Student: The target is a lipoprotein with a Yx(FWY)xxD motif from the Terrabacteria group, possibly just one domain of it: MRVRLLLPGIGGFGALVISACGSGTAATTAPSAAPQTPVASAAPATATSTAAPAAGVTLGVGHTSLGSFIVDGKGVSLYLFEADKGAKSTCYGDCATNWPPLVTSGGVAVSGGASMSLVGTTKRTDGTTEVTYNGHPLYYFVGDSKRGDTNGEGVVAFGAGWDVIAPSGMKIEKSG

The starting design is a 68-residue minibinder: SEEMTEEELFLFLLRKNRRQYRREVRQIRSNDYSPKTRRLLLRAVRRQYRRKFREIMRHYREYLRENQ

Here is the predicted structure of the unmutated complex.
Amino acid sequence: MRVRLLLPGIGGFGALVISACGSGTAATTAPSAAPQTPVASAAPATATSTAAPAAGVTLGVGHTSLGSFIVDGKGVSLYLFEADKGAKSTCYGDCATNWPPLVTSGGVAVSGGASMSLVGTTKRTDGTTEVTYNGHPLYYFVGDSKRGDTNGEGVVAFGAGWDVIAPSGMKIEKSG
Amino acid sequence: SEEMTEEELFLFLLRKNRRQYRREVRQIRSNDYSPKTRRLLLRAVRRQYRRKFREIMRHYREYLRENQ
Repeated sequence: MRVRLLLPGIGGFGALVISACGSGTAATTAPSAAPQTPVASAAPATATSTAAPAAGVTLGVGHTSLGSFIVDGKGVSLYLFEADKGAKSTCYGDCATNWPPLVTSGGVAVSGGASMSLVGTTKRTDGTTEVTYNGHPLYYFVGDSKRGDTNGEGVVAFGAGWDVIAPSGMKIEKSG
Repeated sequence: SEEMTEEELFLFLLRKNRRQYRREVRQIRSNDYSPKTRRLLLRAVRRQYRRKFREIMRHYREYLRENQ
């Protein structure tokens, strides 16, 4: 299995901006809803240094017929991916589109019986910091729409299973 | 002799990708998901299957080109 050969040189140059979409009236309002950059030249990332809250994110505990399991601060279910080995996150691309990682730019707090001693973080290949619990990188599932949903529990997709995780750090799974 | 080994690897990868896809589709269809969740999961696993298939075939074509 050969993955890919080295790509020589990145001579990347110049992209011409094609402001095509012109139909709409030049409605003076193209980018005004959020003052993202009143006169921006574009550099994302730069103007977004808005200070994050000191806590960053919170892990809590939710309850359903599955028992108690780890949720975020809004009660949204979080899952582990059985293909992740240790704290290494392996869900990228289409996987991450459907199972977005729980990332933080600040600290991690706990509530509701979640154990701070089990909280950790890991780096993703894009440099973002993903939250872990008992060494398991944590993810959302885009099929969950409201608090208490566990539509991702027991799913087998992207090569492995997806499970909610108990406050003890053990995965919760149905026998198959 | 040796090219047989690389052919076996490509066949193995194709079969593995198909078996994973079939297993995942079967599991998604056999569980009691809402129709919306089932459609979302089926779309996700199909996209992965197609992407992996294309990747395997691209490497196989490169292998054939190197052994002309």

Tutor: Every structure and binding outcome here is a prediction from a modelled interface, not a measurement.

Student: The first step changes binder Tyr63, which has no steady target contact, to Gln. Does that improve predicted binding?

Tutor: No, it's roughly neutral. Gln63 finds no partner either, and although binder Gln27 loses a hydrogen bond to target Gly154, little changes overall. The start remains the working design.

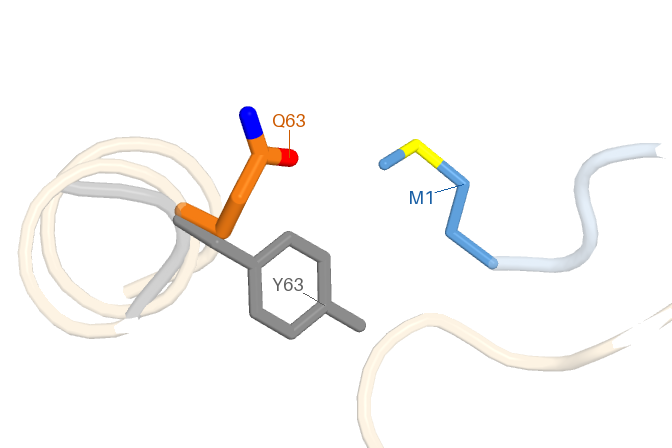
Tyr63 to Gln near target Met1, with the old side chain gray, the new one orange and target residues blue. Here and below, any dashes link polar atoms that lie close in one sampled model; the discussion ignores those that don't recur across predictions.

Student: Binder Glu24, in the first helix, lies against target Val156 and Ala157 and hydrogen-bonds to the backbone of Phe158 and Gly159. Should I expect Glu24 to Arg to boost binding?

Tutor: No, expect a steep decline, with no reliable placement of the binder. A carboxylate can accept hydrogen bonds from backbone NH groups, which the longer, positive Arg probably cannot replace.

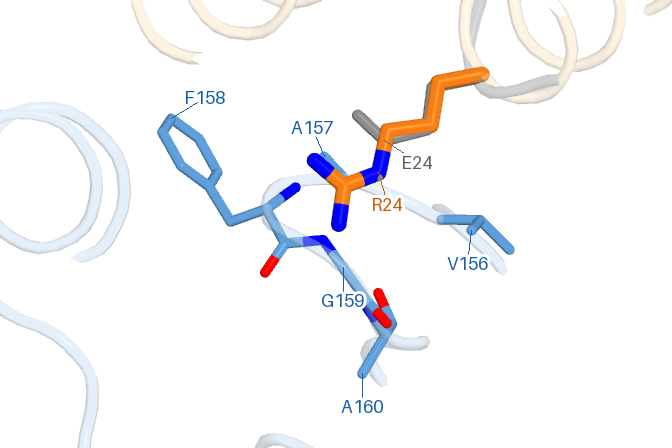
Glu24 to Arg beside target residues Val156 through Ala160.

Student: Would Glu24 to Met with Leu41 to Glu strengthen the modelled grip? Binder Leu41, in the second helix, rests on target Phe141 and Val155.

Tutor: No, it weakens it greatly, and the pose becomes uncertain. Met lacks the carboxylate, while Glu41 brings charge to a hydrophobic patch. Either could be responsible.

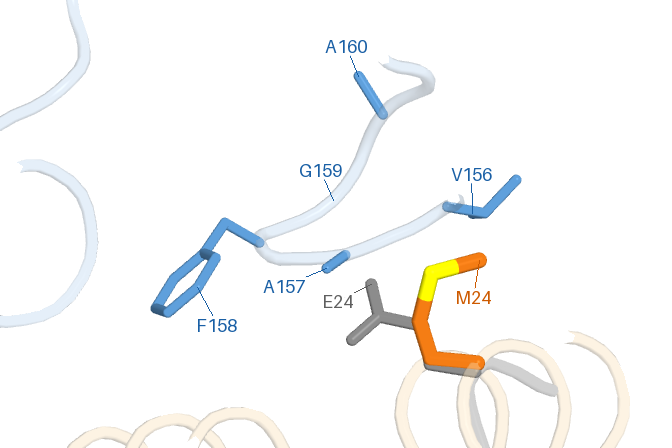
Glu24 to Met beside target residues Val156 through Ala160.

Student: Next come Leu9 to Ile, Gln20 to Ser and Gln27 to Met. Leu9 has no steady partner, Gln20 touches target Gly159, and Gln27 touches target Val156 and hydrogen-bonds to Gly154's backbone. Would you expect these to destabilise the complex?

Tutor: Yes, probably severely, as no dependable pose emerges. Ser may be too short and Met cannot make that hydrogen bond, but the substitutions can't be judged separately.

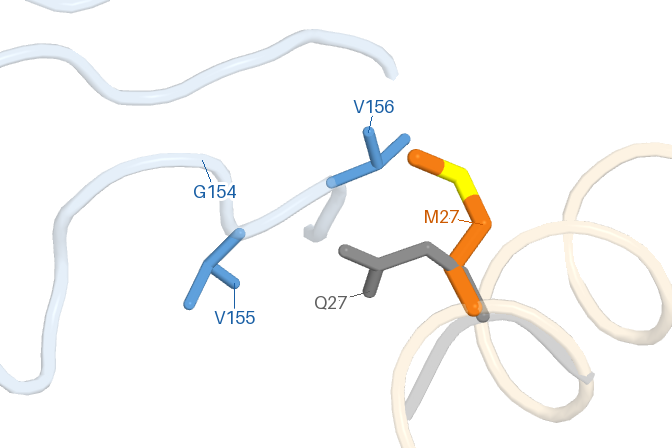
Gln27 to Met beside target Gly154, Val155 and Val156.

Student: Binder Ala44, in the second helix, touches target Phe158. In the model, does Ala44 to Ile tighten or loosen the complex?

Tutor: It tightens it. Ile44 reaches target Asn98 and Phe141 as well as Phe158, probably filling space that a methyl group leaves empty. The binder shifts, parting its Thr37 from Phe141 and its Arg47 from target Asp94. Ile44 joins the working design.

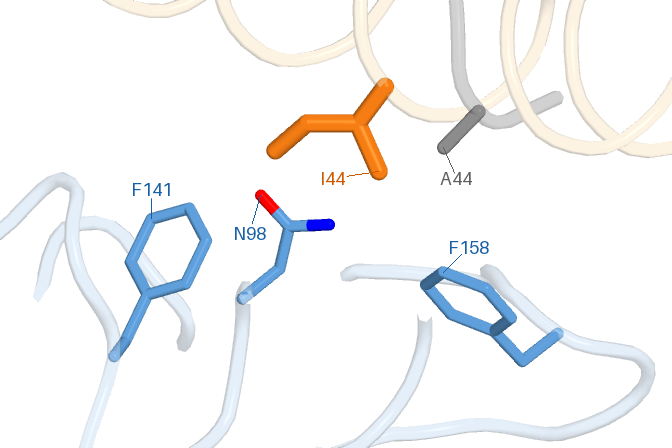
Ala44 to Ile among target Asn98, Phe141 and Phe158.

Student: Its neighbour Val45 sits against target Ala157. Does Val45 to Leu improve predicted binding?

Tutor: No, it makes it far worse, leaving no trustworthy pose. Leu branches farther from the backbone than Val, and that shape may fit poorly against Ala157.

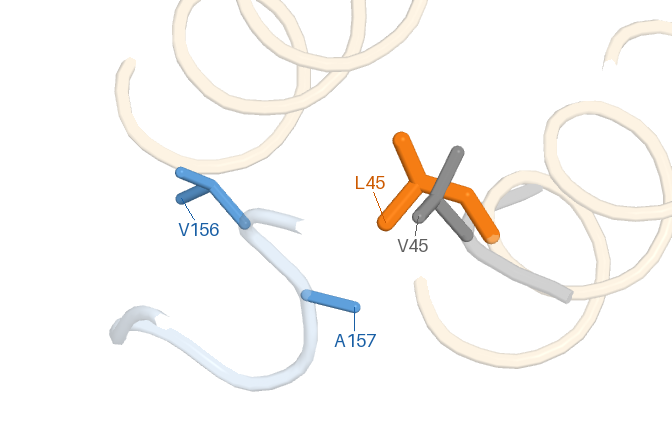
Val45 to Leu beside target Val156 and Ala157.

Student: Should I expect a boost from changing the binder's unpartnered Leu9 to Val?

Tutor: No, expect little change. The pose shifts, Val9 grazes target Val3, and binder Met4 forms a backbone hydrogen bond with Val3. These peripheral contacts seem to add little, and Leu9 stays.

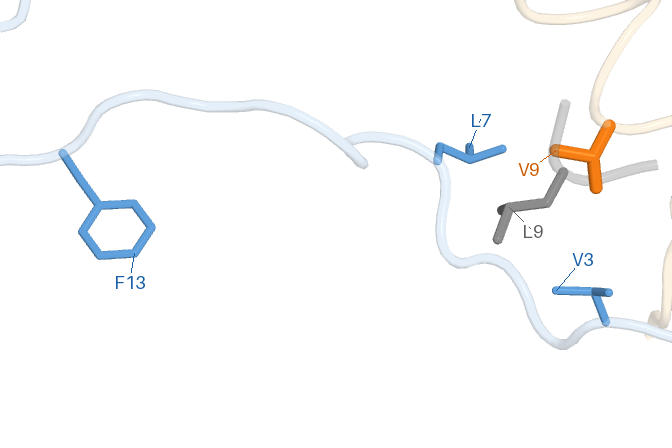
Leu9 to Val near target Val3, Leu7 and Phe13.

Student: Binder Glu6 and Phe10 also lack steady contacts. Would Glu6 to Asp with Phe10 to Tyr strengthen the grip?

Tutor: No, predicted binding stays roughly where it was. The binder moves, but neither new residue engages the target, which probably explains the indifference. Neither is kept.

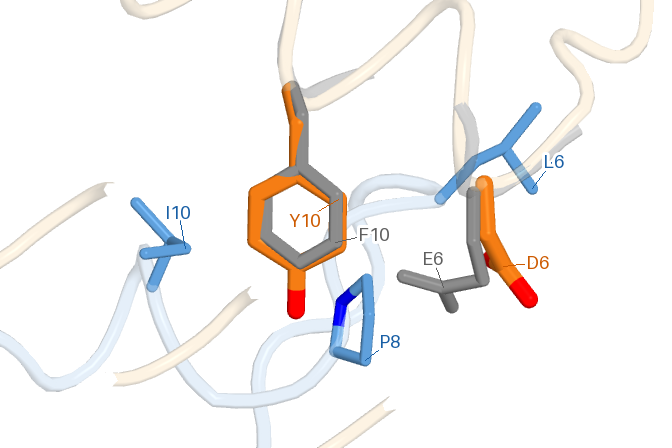
Glu6 to Asp and Phe10 to Tyr near target Leu6, Pro8 and Ile10.

Student: Binder Leu40 brushes target Phe141 and Gly143, while Leu41 rests on Phe141 and Val155. Would you expect Leu40 to Asn with Leu41 to Phe to destabilise the complex?

Tutor: Yes, a large loss is likely, and the binder has no convincing position. Asn removes hydrophobic surface and Phe may crowd the patch, though neither is isolated.

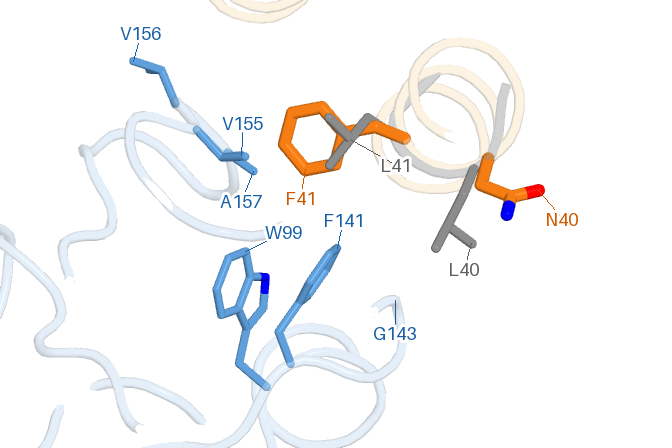
Leu40 to Asn and Leu41 to Phe near target Phe141, Gly143 and Val155.

Student: Binder Gln48 lies on target Phe158, and Arg51 lightly touches target Asp94. Do Gln48 to Ile and Arg51 to Asn tighten or loosen the modelled complex?

Tutor: They loosen it sharply, with no credible pose. Ile may lack Gln's reach, and Asn gives up a positive charge near Asp94. The loss could come from either.

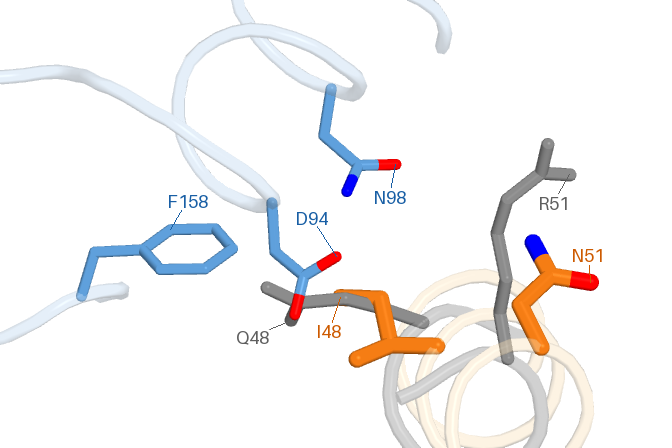
Gln48 to Ile and Arg51 to Asn near target Asp94, Asn98 and Phe158.

Student: Back to binder Val45, against target Ala157. Does Val45 to Ile improve predicted binding?

Tutor: No, it's about neutral, so Val stays. Ile45 keeps the Ala157 contact in a shifted pose. Ile and Val both branch at the beta carbon, unlike Leu, suggesting that shape matters more than size here.

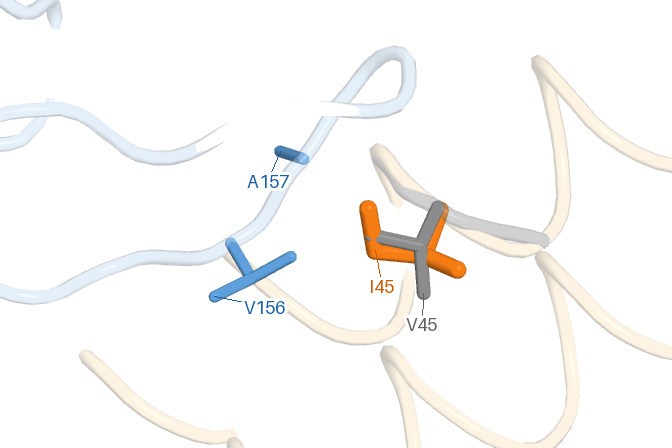
Val45 to Ile beside target Val156 and Ala157.

Student: Should I expect Leu9 to Ile with Ile44 to Leu to boost binding? Leu9 has no steady contact, while Ile44 meets target Asn98, Phe141 and Phe158.

Tutor: No, expect a large decline and an unresolved pose. Since position 9 tolerates Val, I suspect Leu fits poorly at 44, but Ile9 never appears alone and can't be cleared.

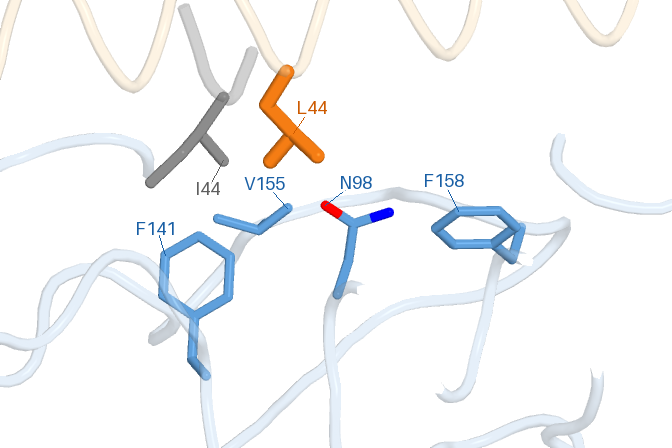
Ile44 to Leu among target Asn98, Phe141, Val155 and Phe158.

Student: Binder Phe12 has no steady partner, and Thr37 now touches target Asn151. Would Phe12 to Tyr with Thr37 to Asn strengthen the grip?

Tutor: Yes, it strengthens predicted binding. The pose shifts, and Asn37 keeps the contact while hydrogen-bonding to Asn151's backbone. That bond is a plausible cause, since Tyr12 makes no steady contact, but the two arrive together. Both enter the working design.

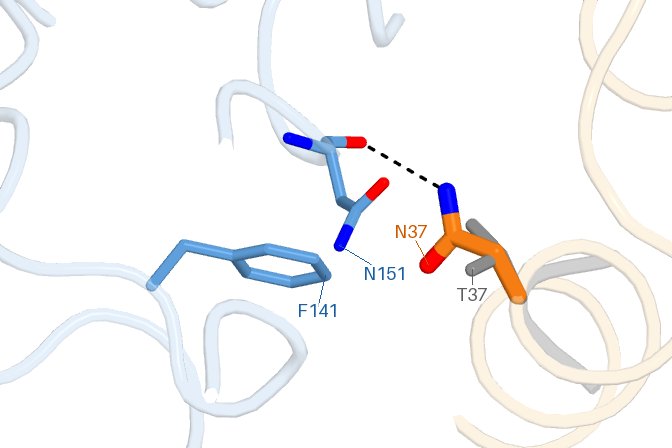
Thr37 to Asn beside target Phe141 and Asn151.

Student: Now take Asn37 to Gln, Val45 to Leu and Tyr63 to Trp. Asn37 bonds to target Asn151, Val45 touches target Ala157, and Tyr63 is unengaged. Would you expect destabilisation?

Tutor: Yes, the predicted loss is large. Gln37 bonds to the backbone of target Asn151 and Glu153, and Trp63 meets target Met1, but Leu45 loses Ala157. The shifted binder gains other contacts while its Gln20 leaves Gly159 and its Glu24 stops resting on Val156 and Ala157. Leu45 is the natural suspect, given its effect alone.

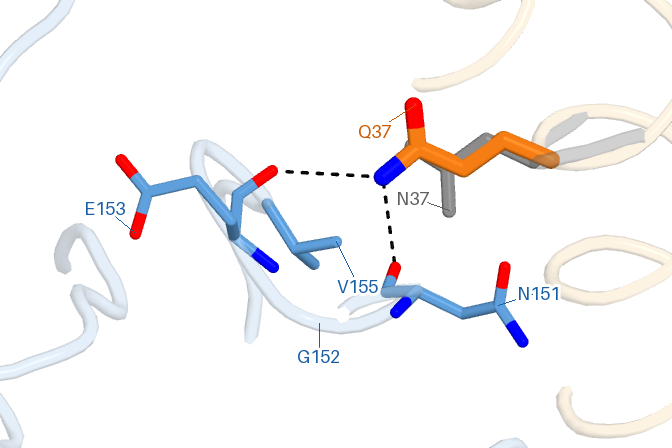
Asn37 to Gln beside target Asn151, Gly152, Glu153 and Val155.

Student: In the model, does changing the binder's unengaged Glu6 to Ile tighten or loosen the complex?

Tutor: Neither, so Glu6 stays. In a shifted pose, Ile6 touches target Met1 and Val3 and makes a backbone hydrogen bond with Met1. Again, contacts at the target's N-terminus seem to count for little.

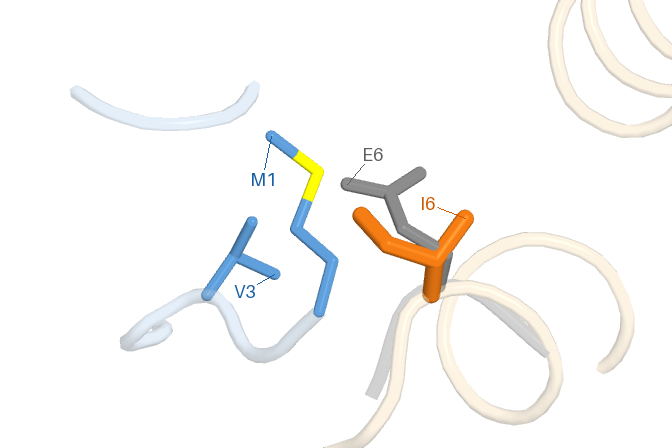
Glu6 to Ile beside target Met1 and Val3.

Student: Do Glu2 to Val, Gln27 to His and Tyr33 to Phe improve predicted binding? Glu2 has no steady partner, Gln27 touches target Val156, and Tyr33, in the connecting loop, rests on target Val155.

Tutor: Yes, and all are carried forward. His27 hydrogen-bonds to target Gly154's backbone and lies against Val155 and Val156. Phe33 keeps Val155, and Val2 skims target Val3, Arg4 and Leu5. The pose shifts, costing binder Arg47 a salt bridge it had formed with target Asp94. His may help by combining a flat ring with hydrogen bonding, but the credit belongs to the group.

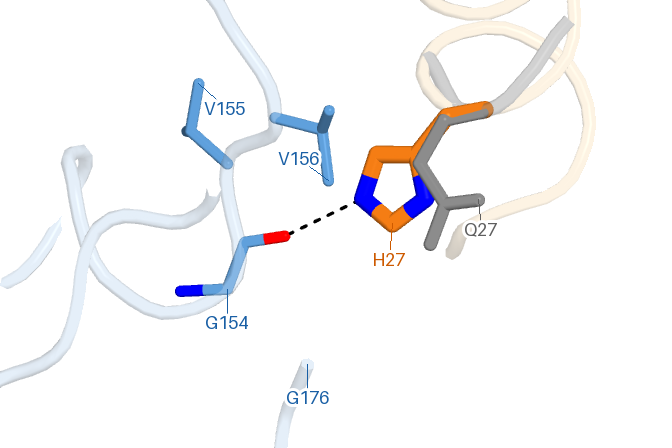
Gln27 to His beside target Gly154, Val155 and Val156.

Student: Binder Glu24 still lies against target Val156 and Ala157 and bonds to the backbone of Phe158 and Gly159. Should I expect a boost from Glu24 to Asp?

Tutor: No, expect a sharp decline. Asp24 only grazes Val156, Ala157 and Phe158, and those hydrogen bonds vanish. Binder Gln20 also leaves Gly159, though His27 gains a bond to Val156's backbone. With the same charge but one methylene less, Asp probably cannot reach.

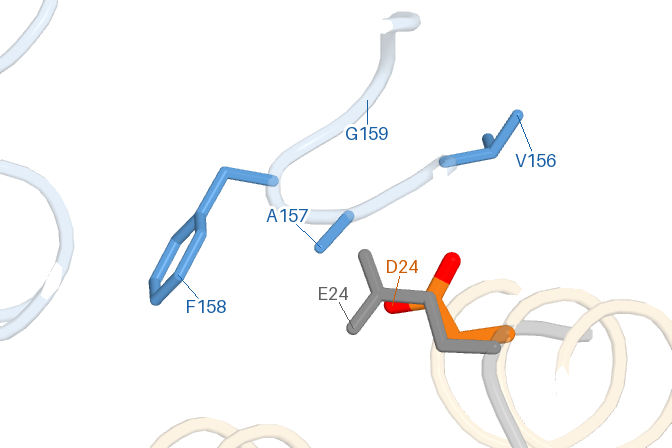
Glu24 to Asp beside target Val156, Ala157, Phe158 and Gly159.

Student: Would Ile44 to Asn with Gln48 to Leu strengthen the modelled grip? Both binder residues touch target Phe158, and Ile44 also meets Asn98 and Phe141.

Tutor: No, it weakens it greatly, and no clear pose remains. Polar Asn probably suits the aromatic patch poorly, though losing Gln48 may contribute too.

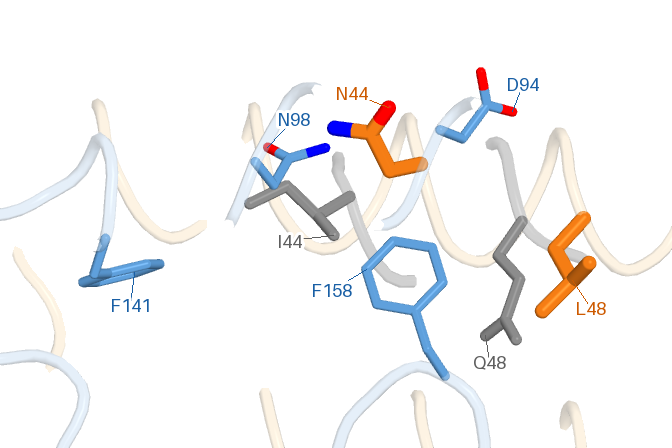
Ile44 to Asn and Gln48 to Leu near target Asp94, Asn98, Phe141 and Phe158.

Student: Which design is best overall?

Tutor: The one combining Glu2 to Val, Phe12 to Tyr, Gln27 to His, Tyr33 to Phe, Thr37 to Asn and Ala44 to Ile. It has a confidently modelled interface and is predicted to bind far better than the start: SVEMTEEELFLYLLRKNRRQYRREVRHIRSNDFSPKNRRLLLRIVRRQYRRKFREIMRHYREYLRENQ

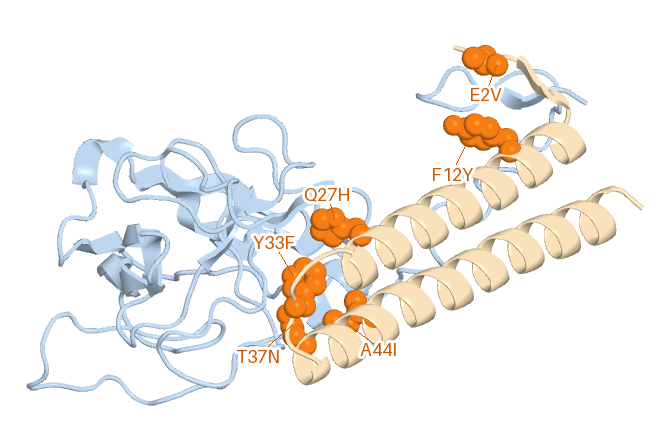
The final complex, with the target pale blue, the binder pale orange and side chains that differ from the start as orange spheres.

Student: So what does this target want from a binder?

Tutor: The predictions favor hydrophobic cover for target Phe141, Val155, Ala157 and Phe158, from binder Phe33, Leu40, Leu41, Ile44 and a beta-branched Val or Ile at 45. Ile44 is the only gain traced to a single substitution.

They also favor polar side chains that reach the target's exposed backbone: above all Glu24 at Phe158 and Gly159, with His27 at Gly154 and Asn37 at Asn151. Binder Gln48 on Phe158 and Arg51 opposite Asp94 look worth keeping, although the evidence comes from combined substitutions.

Avoid shortening Glu24 or reversing its charge, avoid Leu at 45, and be wary of polar or reshaped side chains at 40, 41 and 44. Extra contacts with the target's N-terminus bring little predicted benefit by themselves.